Binder variants against a cyanobacterial CheW-like domain-containing protein

Target, a CheW-like domain-containing protein from Cyanobacteriota: MMDLAEFATSSLSTASITSLESLLSPPAAIEPLQKFLRFRLDTAQTMLLAVEDIAAVQTIPISDILPVPQMSPYVLGMSNWRGEALWLVDLFQQLGLKANTTWSGTTAERITTVSAIVIQSGRKSLGLVVPEIDEIEEHNPDSLLKPSPDLFPESILKFIKGYFKHDRSVVLSTTAVIQDLDLQIHQFNSF

Starting minibinder: DRDEYKYVFVKHKGKYWLIIVYGGKARIGKWDEKDVEEPYFEGFMKKQSDNLDEDDVKGVEVYDEDLDEYFSVYYDKDAKKVKVEDN

A model of the two together, with the target as the first chain:
Amino acid sequence: MMDLAEFATSSLSTASITSLESLLSPPAAIEPLQKFLRFRLDTAQTMLLAVEDIAAVQTIPISDILPVPQMSPYVLGMSNWRGEALWLVDLFQQLGLKANTTWSGTTAERITTVSAIVIQSGRKSLGLVVPEIDEIEEHNPDSLLKPSPDLFPESILKFIKGYFKHDRSVVLSTTAVIQDLDLQIHQFNSF
Amino acid sequence: DRDEYKYVFVKHKGKYWLIIVYGGKARIGKWDEKDVEEPYFEGFMKKQSDNLDEDDVKGVEVYDEDLDEYFSVYYDKDAKKVKVEDN
């Protein structure tokens, strides 16, 4: 009687064989995927941010941005985020990208708010102002390729964690972006 | 090490000031009052005082080049906020 139950348990070892077949096939369906937020830098350029690096996505009135003098042009200023000072940067400008005419503000439309992705690394937070935030995508993190000078302009290469070959989507390095702002803060008027 | 900045916001003699303090260093920025919406800046000043203590602002002195004067920044424990004192 228990021999059939033990044989059924041995048949569960057959399920282990089925699991081995899953290991031999392409792993995309069974591997944990990583979530990324897709956003636009301009009408043609998109990037990804790992969702684990995102603390919030917010719409910020421009009137709530305190401009800070003597900072690089890509530094928009500060806002009050959860009782703390949050730096806001124009990510397009920070990456050294050149604006085309549509985004330069030569259009008639007045902008009163901005979309900001609040990224966080340890105790440091930074608001990335971008023109448009799209949707969450999933990618296999093992498919992330290293950026190379042959593929990317030198100005943005240090800000790129990697890219996915299939759709050419580019992953922003949150640490590099935060470190670049730290250098801007550090370079002003040492006491 | 750049792990923690302290942001000191004060109003003094027709200007708003930002003093960024870390690792014994300070960086100073200023605005004319006309370039800043007062209620928003006052919100920074109020919330910043909640995050500061006496040691964060100890020894901070600011030069006002427009007036050729110095002022000091200190934390008033009784008022629980940052204040300025002319030198």
């Amino acid at each position: 009687m228990m021999d059939l139950a033990e044989f059924a348990t041995s048949s569960l070892s057959t399920a282990s064989i089925t699991s081995l077949e899953s290991l031999l096939s392409p792993p995309a369906a069974i591997e944990p995927l990583q979530k990324f937020l897709r956003f636009r830098l301009d009408t043609a350029q998109t990037m990804l941010l790992a969702v684990e690096d995102i603390a919030a996505v917010q719409t910020i009135p421009i009137s709530d941005i305190l401009p800070v003098p003597q900072m690089s042009p890509y530094v928009l200023g500060m806002s009050n985020w959860r009782g703390e000072a949050l730096w806001l940067v124009d990510l397009f400008q920070q990456l050294g990208l050149k604006a085309n005419t549509t985004w330069s503000g030569t259009t008639a439309e007045r902008i009163t708010t901005v979309s900001a992705i609040v990224i966080q690394s340890g105790r440091k937070s930074l608001g990335l102002v971008v023109p448009e935030i799209d949707e969450i995508e999933e990618h296999n993190p093992d498919s992330l390729l290293k950026p190379s000078p042959d593929l990317f302009p030198e100005s943005i290469l240090k800000f790129i964690k990697g890219y996915f070959k299939h759709d050419r989507s580019v992953v922003l390095s949150t640490t590099a972006v935060i470190q670049d702002l730290d250098l801007q803060i550090h370079q002003f008027n040492s006491f | 090490d750049r792990d923690e900045y302290k942001y000191v916001f004060v109003k003094h003699k027709g200007k708003y000031w930002l003093i960024i303090v870390y690792g014994g260093k300070a960086r100073i920025g200023k605005w004319d009052e006309k370039d800043v919406e007062e209620p928003y800046f006052e919100g920074f000043m109020k919330k910043q005082s909640d995050n500061l203590d006496e040691d964060d602002v100890k020894g901070v002195e600011v030069y006002d080049e427009d007036l050729d004067e110095y002022f000091s920044v200190y934390y008033d424990k009784d008022a629980k906020k940052v204040k300025v004192e002319d030198n």

All structures and effects described here are computed predictions, with no experimental confirmation.

1. N51D changes a residue in the binder's first helix that hydrogen-bonds to the backbone of target G83. The variant is predicted to reduce affinity sharply relative to the starting design. No reliable bound structure emerges. Aspartate lacks asparagine's hydrogen-bond donor and brings a negative charge near target E84, either of which could explain the loss.

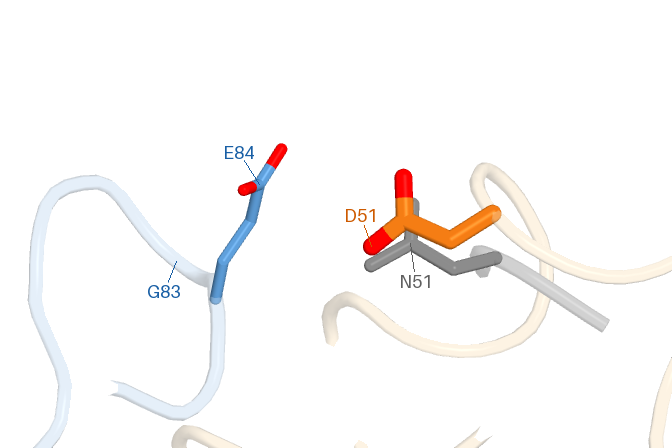
N51D beside target G83 and E84, with the old side chain gray, the new one orange and target residues blue. These views use one predicted model apiece and draw its polar contacts as dashes; a bond that most other predictions lack is treated as absent in the text.

2. F44W enlarges a residue in the same helix that rests against target L66, M78, S79, N80 and A85. Predicted binding is worse than that of the starting design. Tryptophan reaches the same residues, but binder Y40 loses target L66 and binder N51 loses its bond to target G83. The larger ring may nudge the helix out of place.

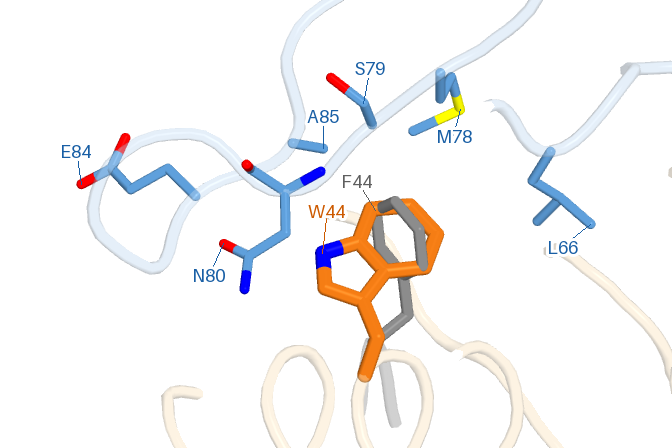
F44W with target L66, M78, S79, N80, E84 and A85.

3. F41Y adds a hydroxyl to a helical residue that touches target L66. This greatly weakens predicted affinity, and the binder can no longer be placed with confidence. A polar group is probably costly to bury against leucine.

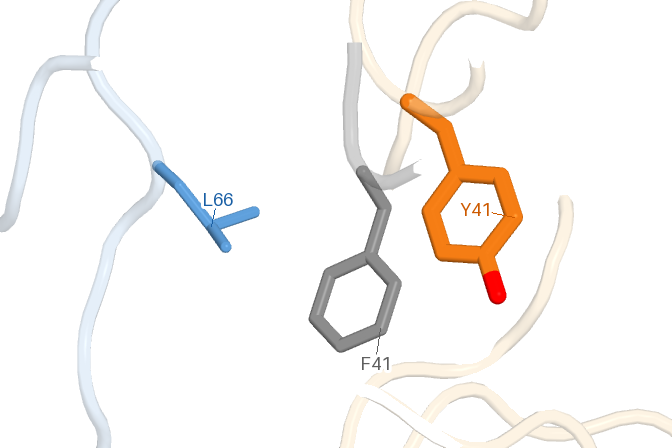
F41Y beside target L66.

4. A26I+Y40V alters a third-strand alanine that grazes target S190 and a helical tyrosine that lies against target D64, I65 and L66, bonding to the D64 backbone. The pair is predicted to be strongly affinity-reducing. There is no dependable complex to inspect, and this variant alone cannot assign the loss to either substitution.

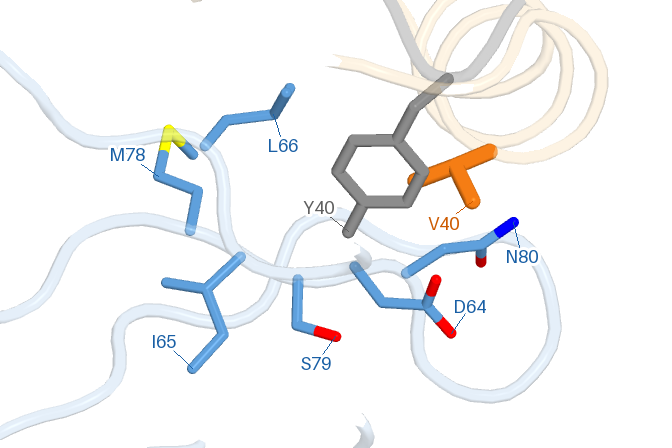
Y40V with target D64, I65, L66, M78, S79 and N80.

5. Y5E+E37K changes two loop residues: the tyrosine touches target D182 and I185, while the glutamate has no steady partner. Predicted binding is better than that of the starting design, and this variant becomes the current lead. Binder E5 forms a salt bridge with target K124, hydrogen-bonds to H186 and keeps I185, although it sits near the like-charged D182. Binder K37 hydrogen-bonds to target S63 and pairs with D64. Both new charge pairs plausibly help.

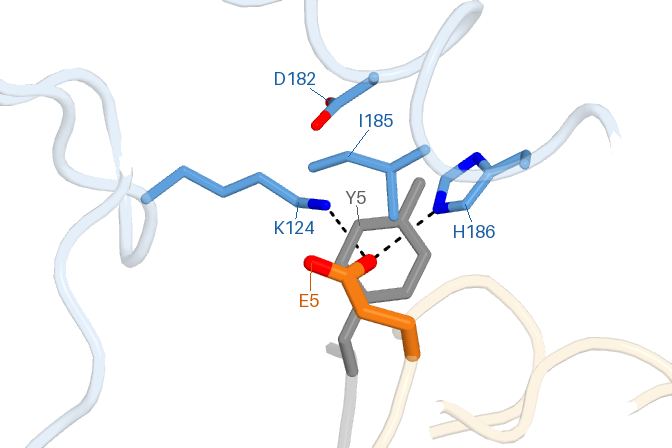
Y5E with target K124, D182, I185 and H186.

6. Y7F removes the hydroxyl from a first-strand residue that contacts target M78 and W87 and hydrogen-bonds to the latter. Computed affinity falls far below that of the current lead. No convincing binding arrangement remains. Since the ring is retained, the hydrogen bond is the likely missing piece.

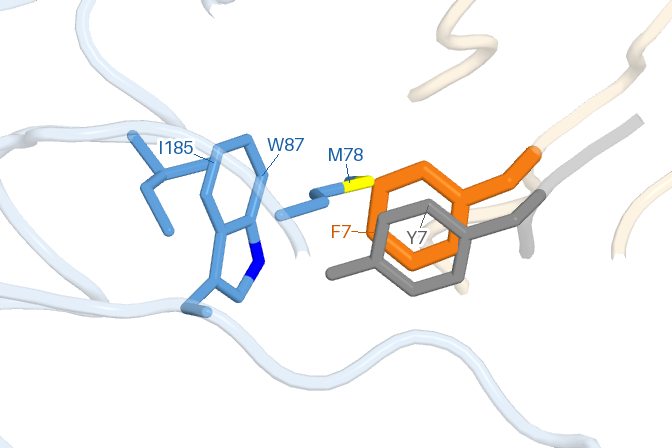
Y7F with target M78, W87 and I185.

7. F44N replaces the helical ring that, in the current lead, covers target S79, N80, E84 and A85. The substitution is predicted to reduce affinity severely. Asparagine only brushes the last three, and binder Y40 loses its bond to the target D64 backbone. A small polar side chain seems unable to supply the ring's broad packing.

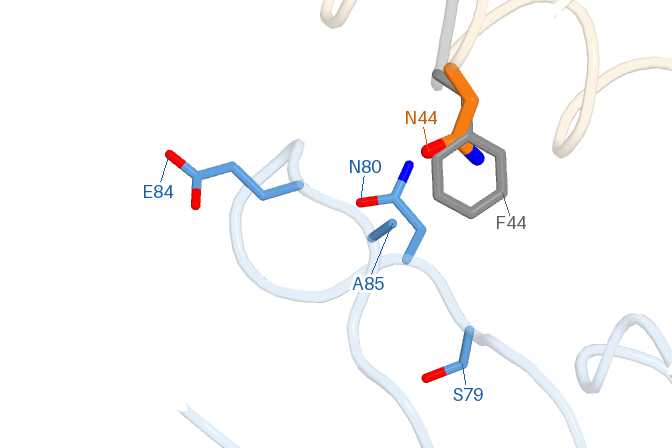
F44N with target S79, N80, E84 and A85.

8. F9V shortens a first-strand residue that leans on target M78. Modelled binding is worse than that of the current lead. Valine makes no lasting target contact, probably for lack of reach, and binder E5, V36 and Y40 also lose interactions.

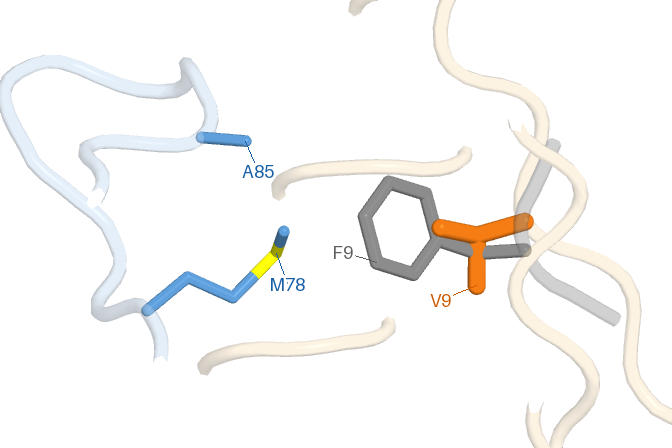
F9V with target M78 and A85.

9. W31D replaces a loop tryptophan that sits against target L66 and hydrogen-bonds to the P67 backbone. The change weakens expected affinity by a wide margin and leaves the binder's placement uncertain. Aspartate offers neither the indole's nonpolar surface nor its NH donor, and both probably matter here.

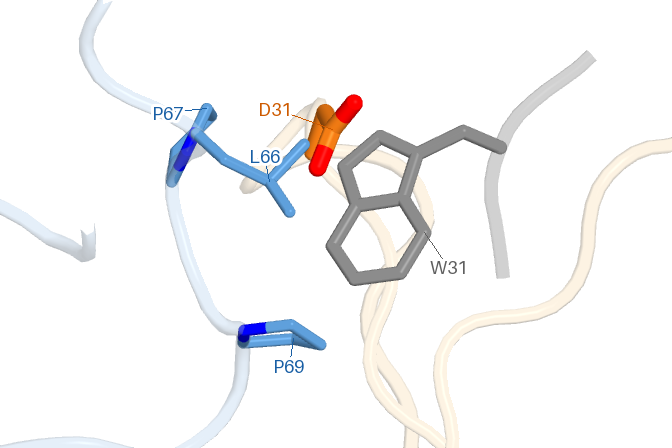
W31D laid onto the earlier design's pose, with target L66, P67 and P69.

10. F44V puts a small nonpolar residue in place of the ring over target S79, N80, E84 and A85. The variant is predicted to reduce affinity relative to the current lead. Valine loses target S79 but keeps the others. With asparagine faring far worse and tryptophan also falling short, the position appears to favor a hydrophobic group of phenylalanine's size.

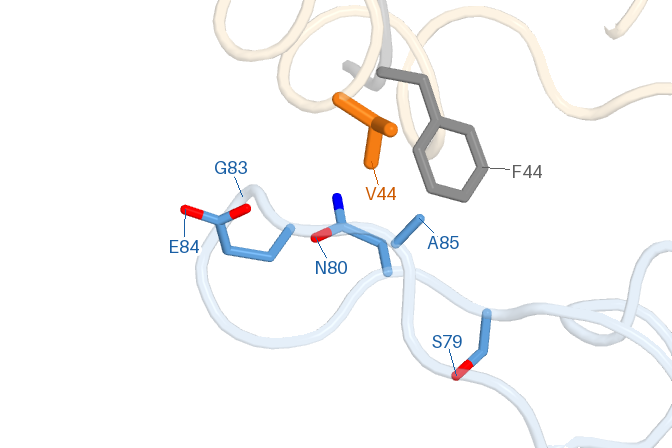
F44V with target S79, N80, G83, E84 and A85.

11. K37Y replaces the loop lysine that hydrogen-bonds to target S63 and forms a salt bridge with D64. Predicted binding is poorer than that of the current lead. Tyrosine finds no stable partner, while contacts elsewhere are both gained and lost. This suggests that the lysine contributes in its own right, through its charge or its hydrogen bonding.

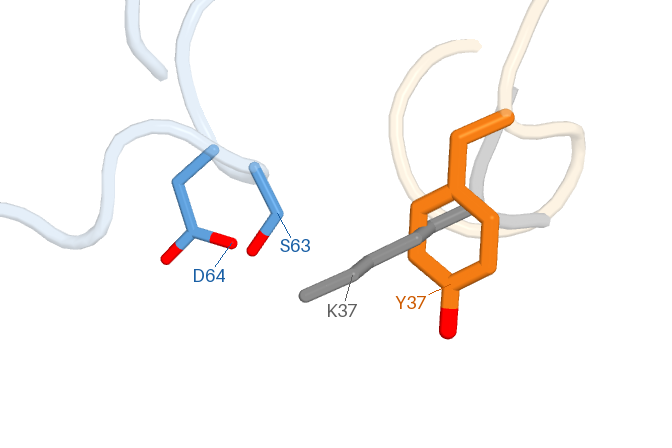
K37Y with target S63 and D64.

12. G29I adds a side chain to the third strand, where glycine only skims target P69. This greatly improves predicted affinity, and the variant becomes the current lead. Isoleucine nestles against target V68 and P69. Binder F9, R27 and W31 gain packing with target L66, Q187 and P69 respectively, though some other contacts lapse. The branched hydrocarbon probably fills a gap beside this nonpolar stretch of target loop.

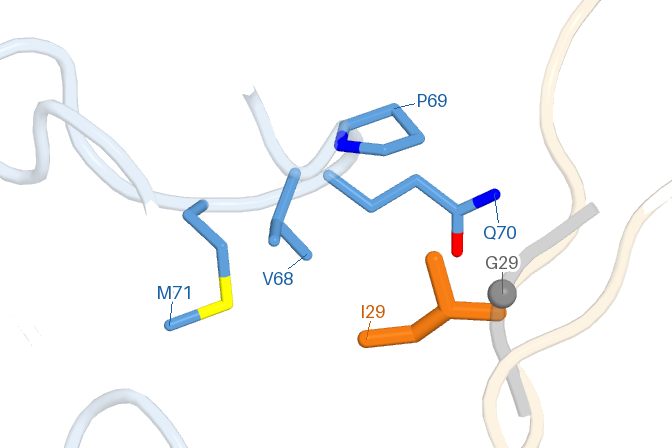
G29I with target V68, P69, Q70 and M71, the old binder laid onto the new pose.

13. E5L+I20F replaces the loop glutamate that engages target K124, I185 and H186, and a second-strand isoleucine in faint contact with target W87, I185 and F188. The combination is predicted to be strongly affinity-reducing against the current lead. Binder F20 meets target W87, but binder L5 has no steady contact. The binder shifts, with its Y7 losing target M78 and A85 and its F9 losing target L66. Lost polar anchoring, crowding by the new ring, or both could be responsible.

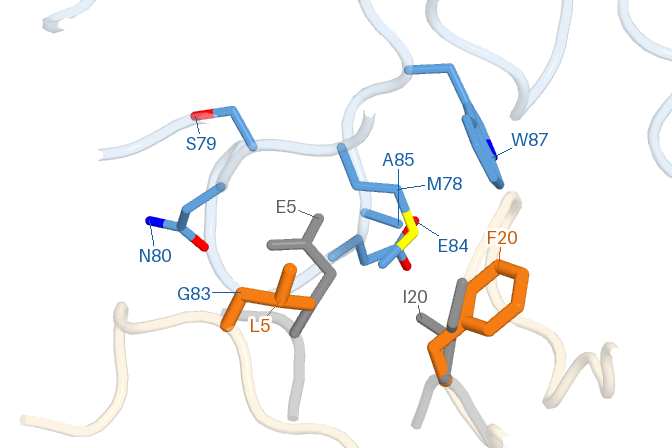
E5L+I20F with target residues including M78, A85 and W87, the old binder laid onto the new pose.

14. Y40W enlarges the helical residue that lies along target D64, I65 and L66 and bonds to the D64 backbone. Computed binding is worse than that of the current lead. Tryptophan touches target L66 and S79 and makes no such bond, while binder Y7 loses target A85 and binder F9 trades target L66 for A85. The extra bulk may disturb how the binder seats.

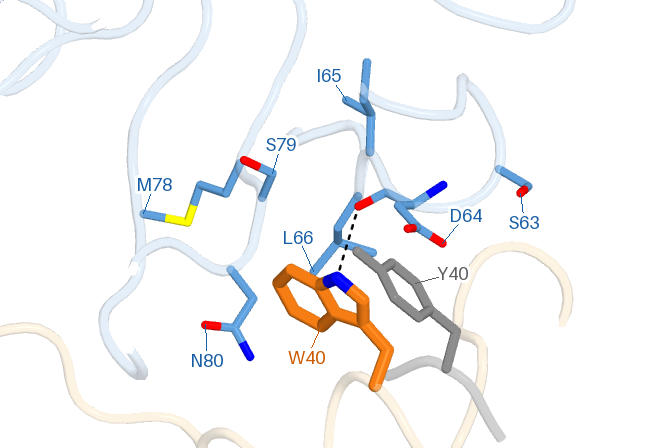
Y40W with target residues including D64, I65, L66 and S79.

15. Y40V, now on its own, trims that same tyrosine from its place against target D64, I65 and L66. It improves predicted affinity and is carried into the current lead. Valine keeps contact with target D64 and L66 without the hydrogen bond, and binder K37 now bonds to the backbone of target I62 and I65 and touches P67. The smaller residue may give the lysine room to approach. The loss in variant 4 may therefore stem from A26I, or from the absence of binder K37 and the other later substitutions.

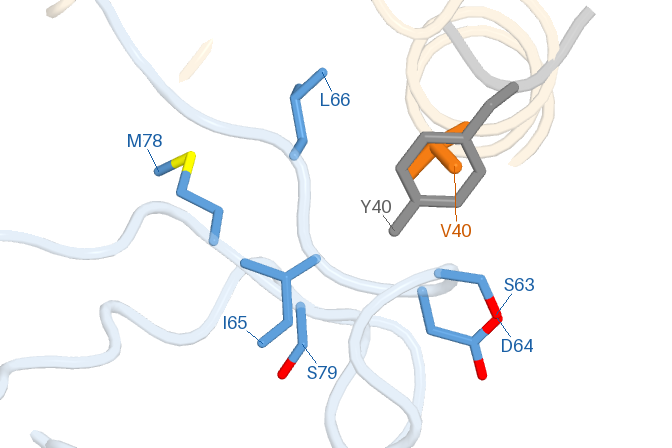
Y40V with target S63, D64, I65, L66, M78 and S79.

16. R2D+I29T changes a loop arginine that barely reaches target R123 and the strand isoleucine against target V68 and P69. The variant is predicted to reduce affinity relative to the current lead. Binder D2 has no consistent contact, and binder T29 keeps only target P69. Losing nonpolar contact with target V68 is a plausible cause, but the charge reversal is not tested separately.

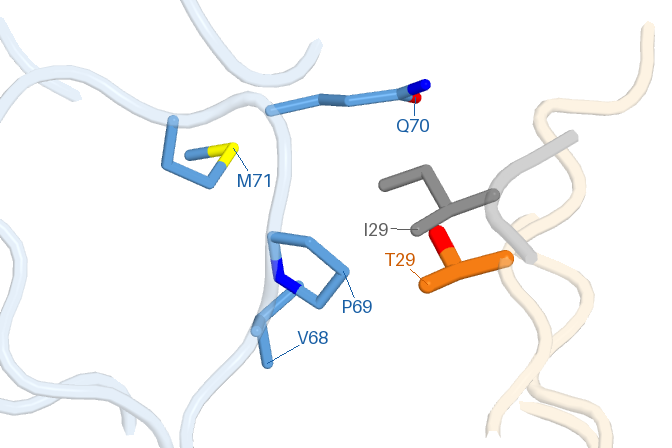
I29T with target V68, P69, Q70 and M71.

The best design overall is variant 15, which carries Y5E+G29I+E37K+Y40V. Its interface is modelled with confidence, and it is predicted to bind far better than the starting design.

Final sequence: DRDEEKYVFVKHKGKYWLIIVYGGKARIIKWDEKDVKEPVFEGFMKKQSDNLDEDDVKGVEVYDEDLDEYFSVYYDKDAKKVKVEDN

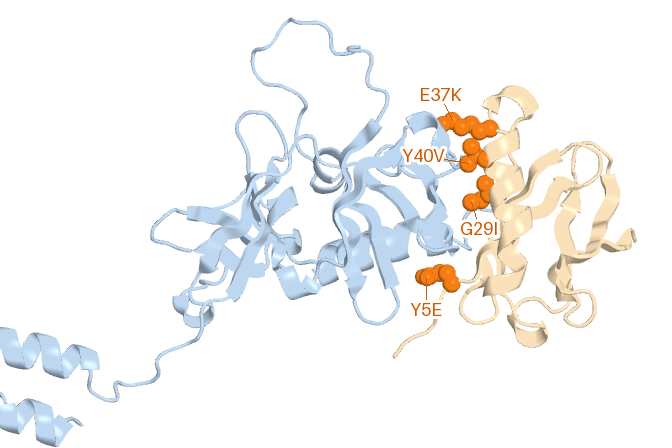
The final complex, with the target pale blue, the binder pale orange and the side chains that differ from the start as orange spheres.

The predictions favor a binder that covers the target's L66 to P69 loop and the strand surface around M78 with closely fitted nonpolar side chains. On the binder, that means phenylalanine at 9, 41 and 44, isoleucine at 29 and tryptophan at 31. Position 40 does best with a compact valine, at least when the other retained substitutions are present.

Around this core, the predictions favor hydrogen bonds from binder Y7 to target W87, from binder W31 to the target P67 backbone, and from binder N51 to the target G83 backbone. Lysine suits binder position 37, where it ends up bonding to the backbone of target I62 and I65. Glutamate at binder position 5 complements target K124 and H186, although its effect is never isolated. Binder Y22, K25 and R27 contact the target around F188 but remain untested.

The changes to avoid, according to the predictions, are shrinking binder F9 or F44, putting tryptophan at 40 or 44, adding a hydroxyl at 41, and replacing the hydrogen-bonding side chains at 7, 31 and 51 with ones that cannot donate.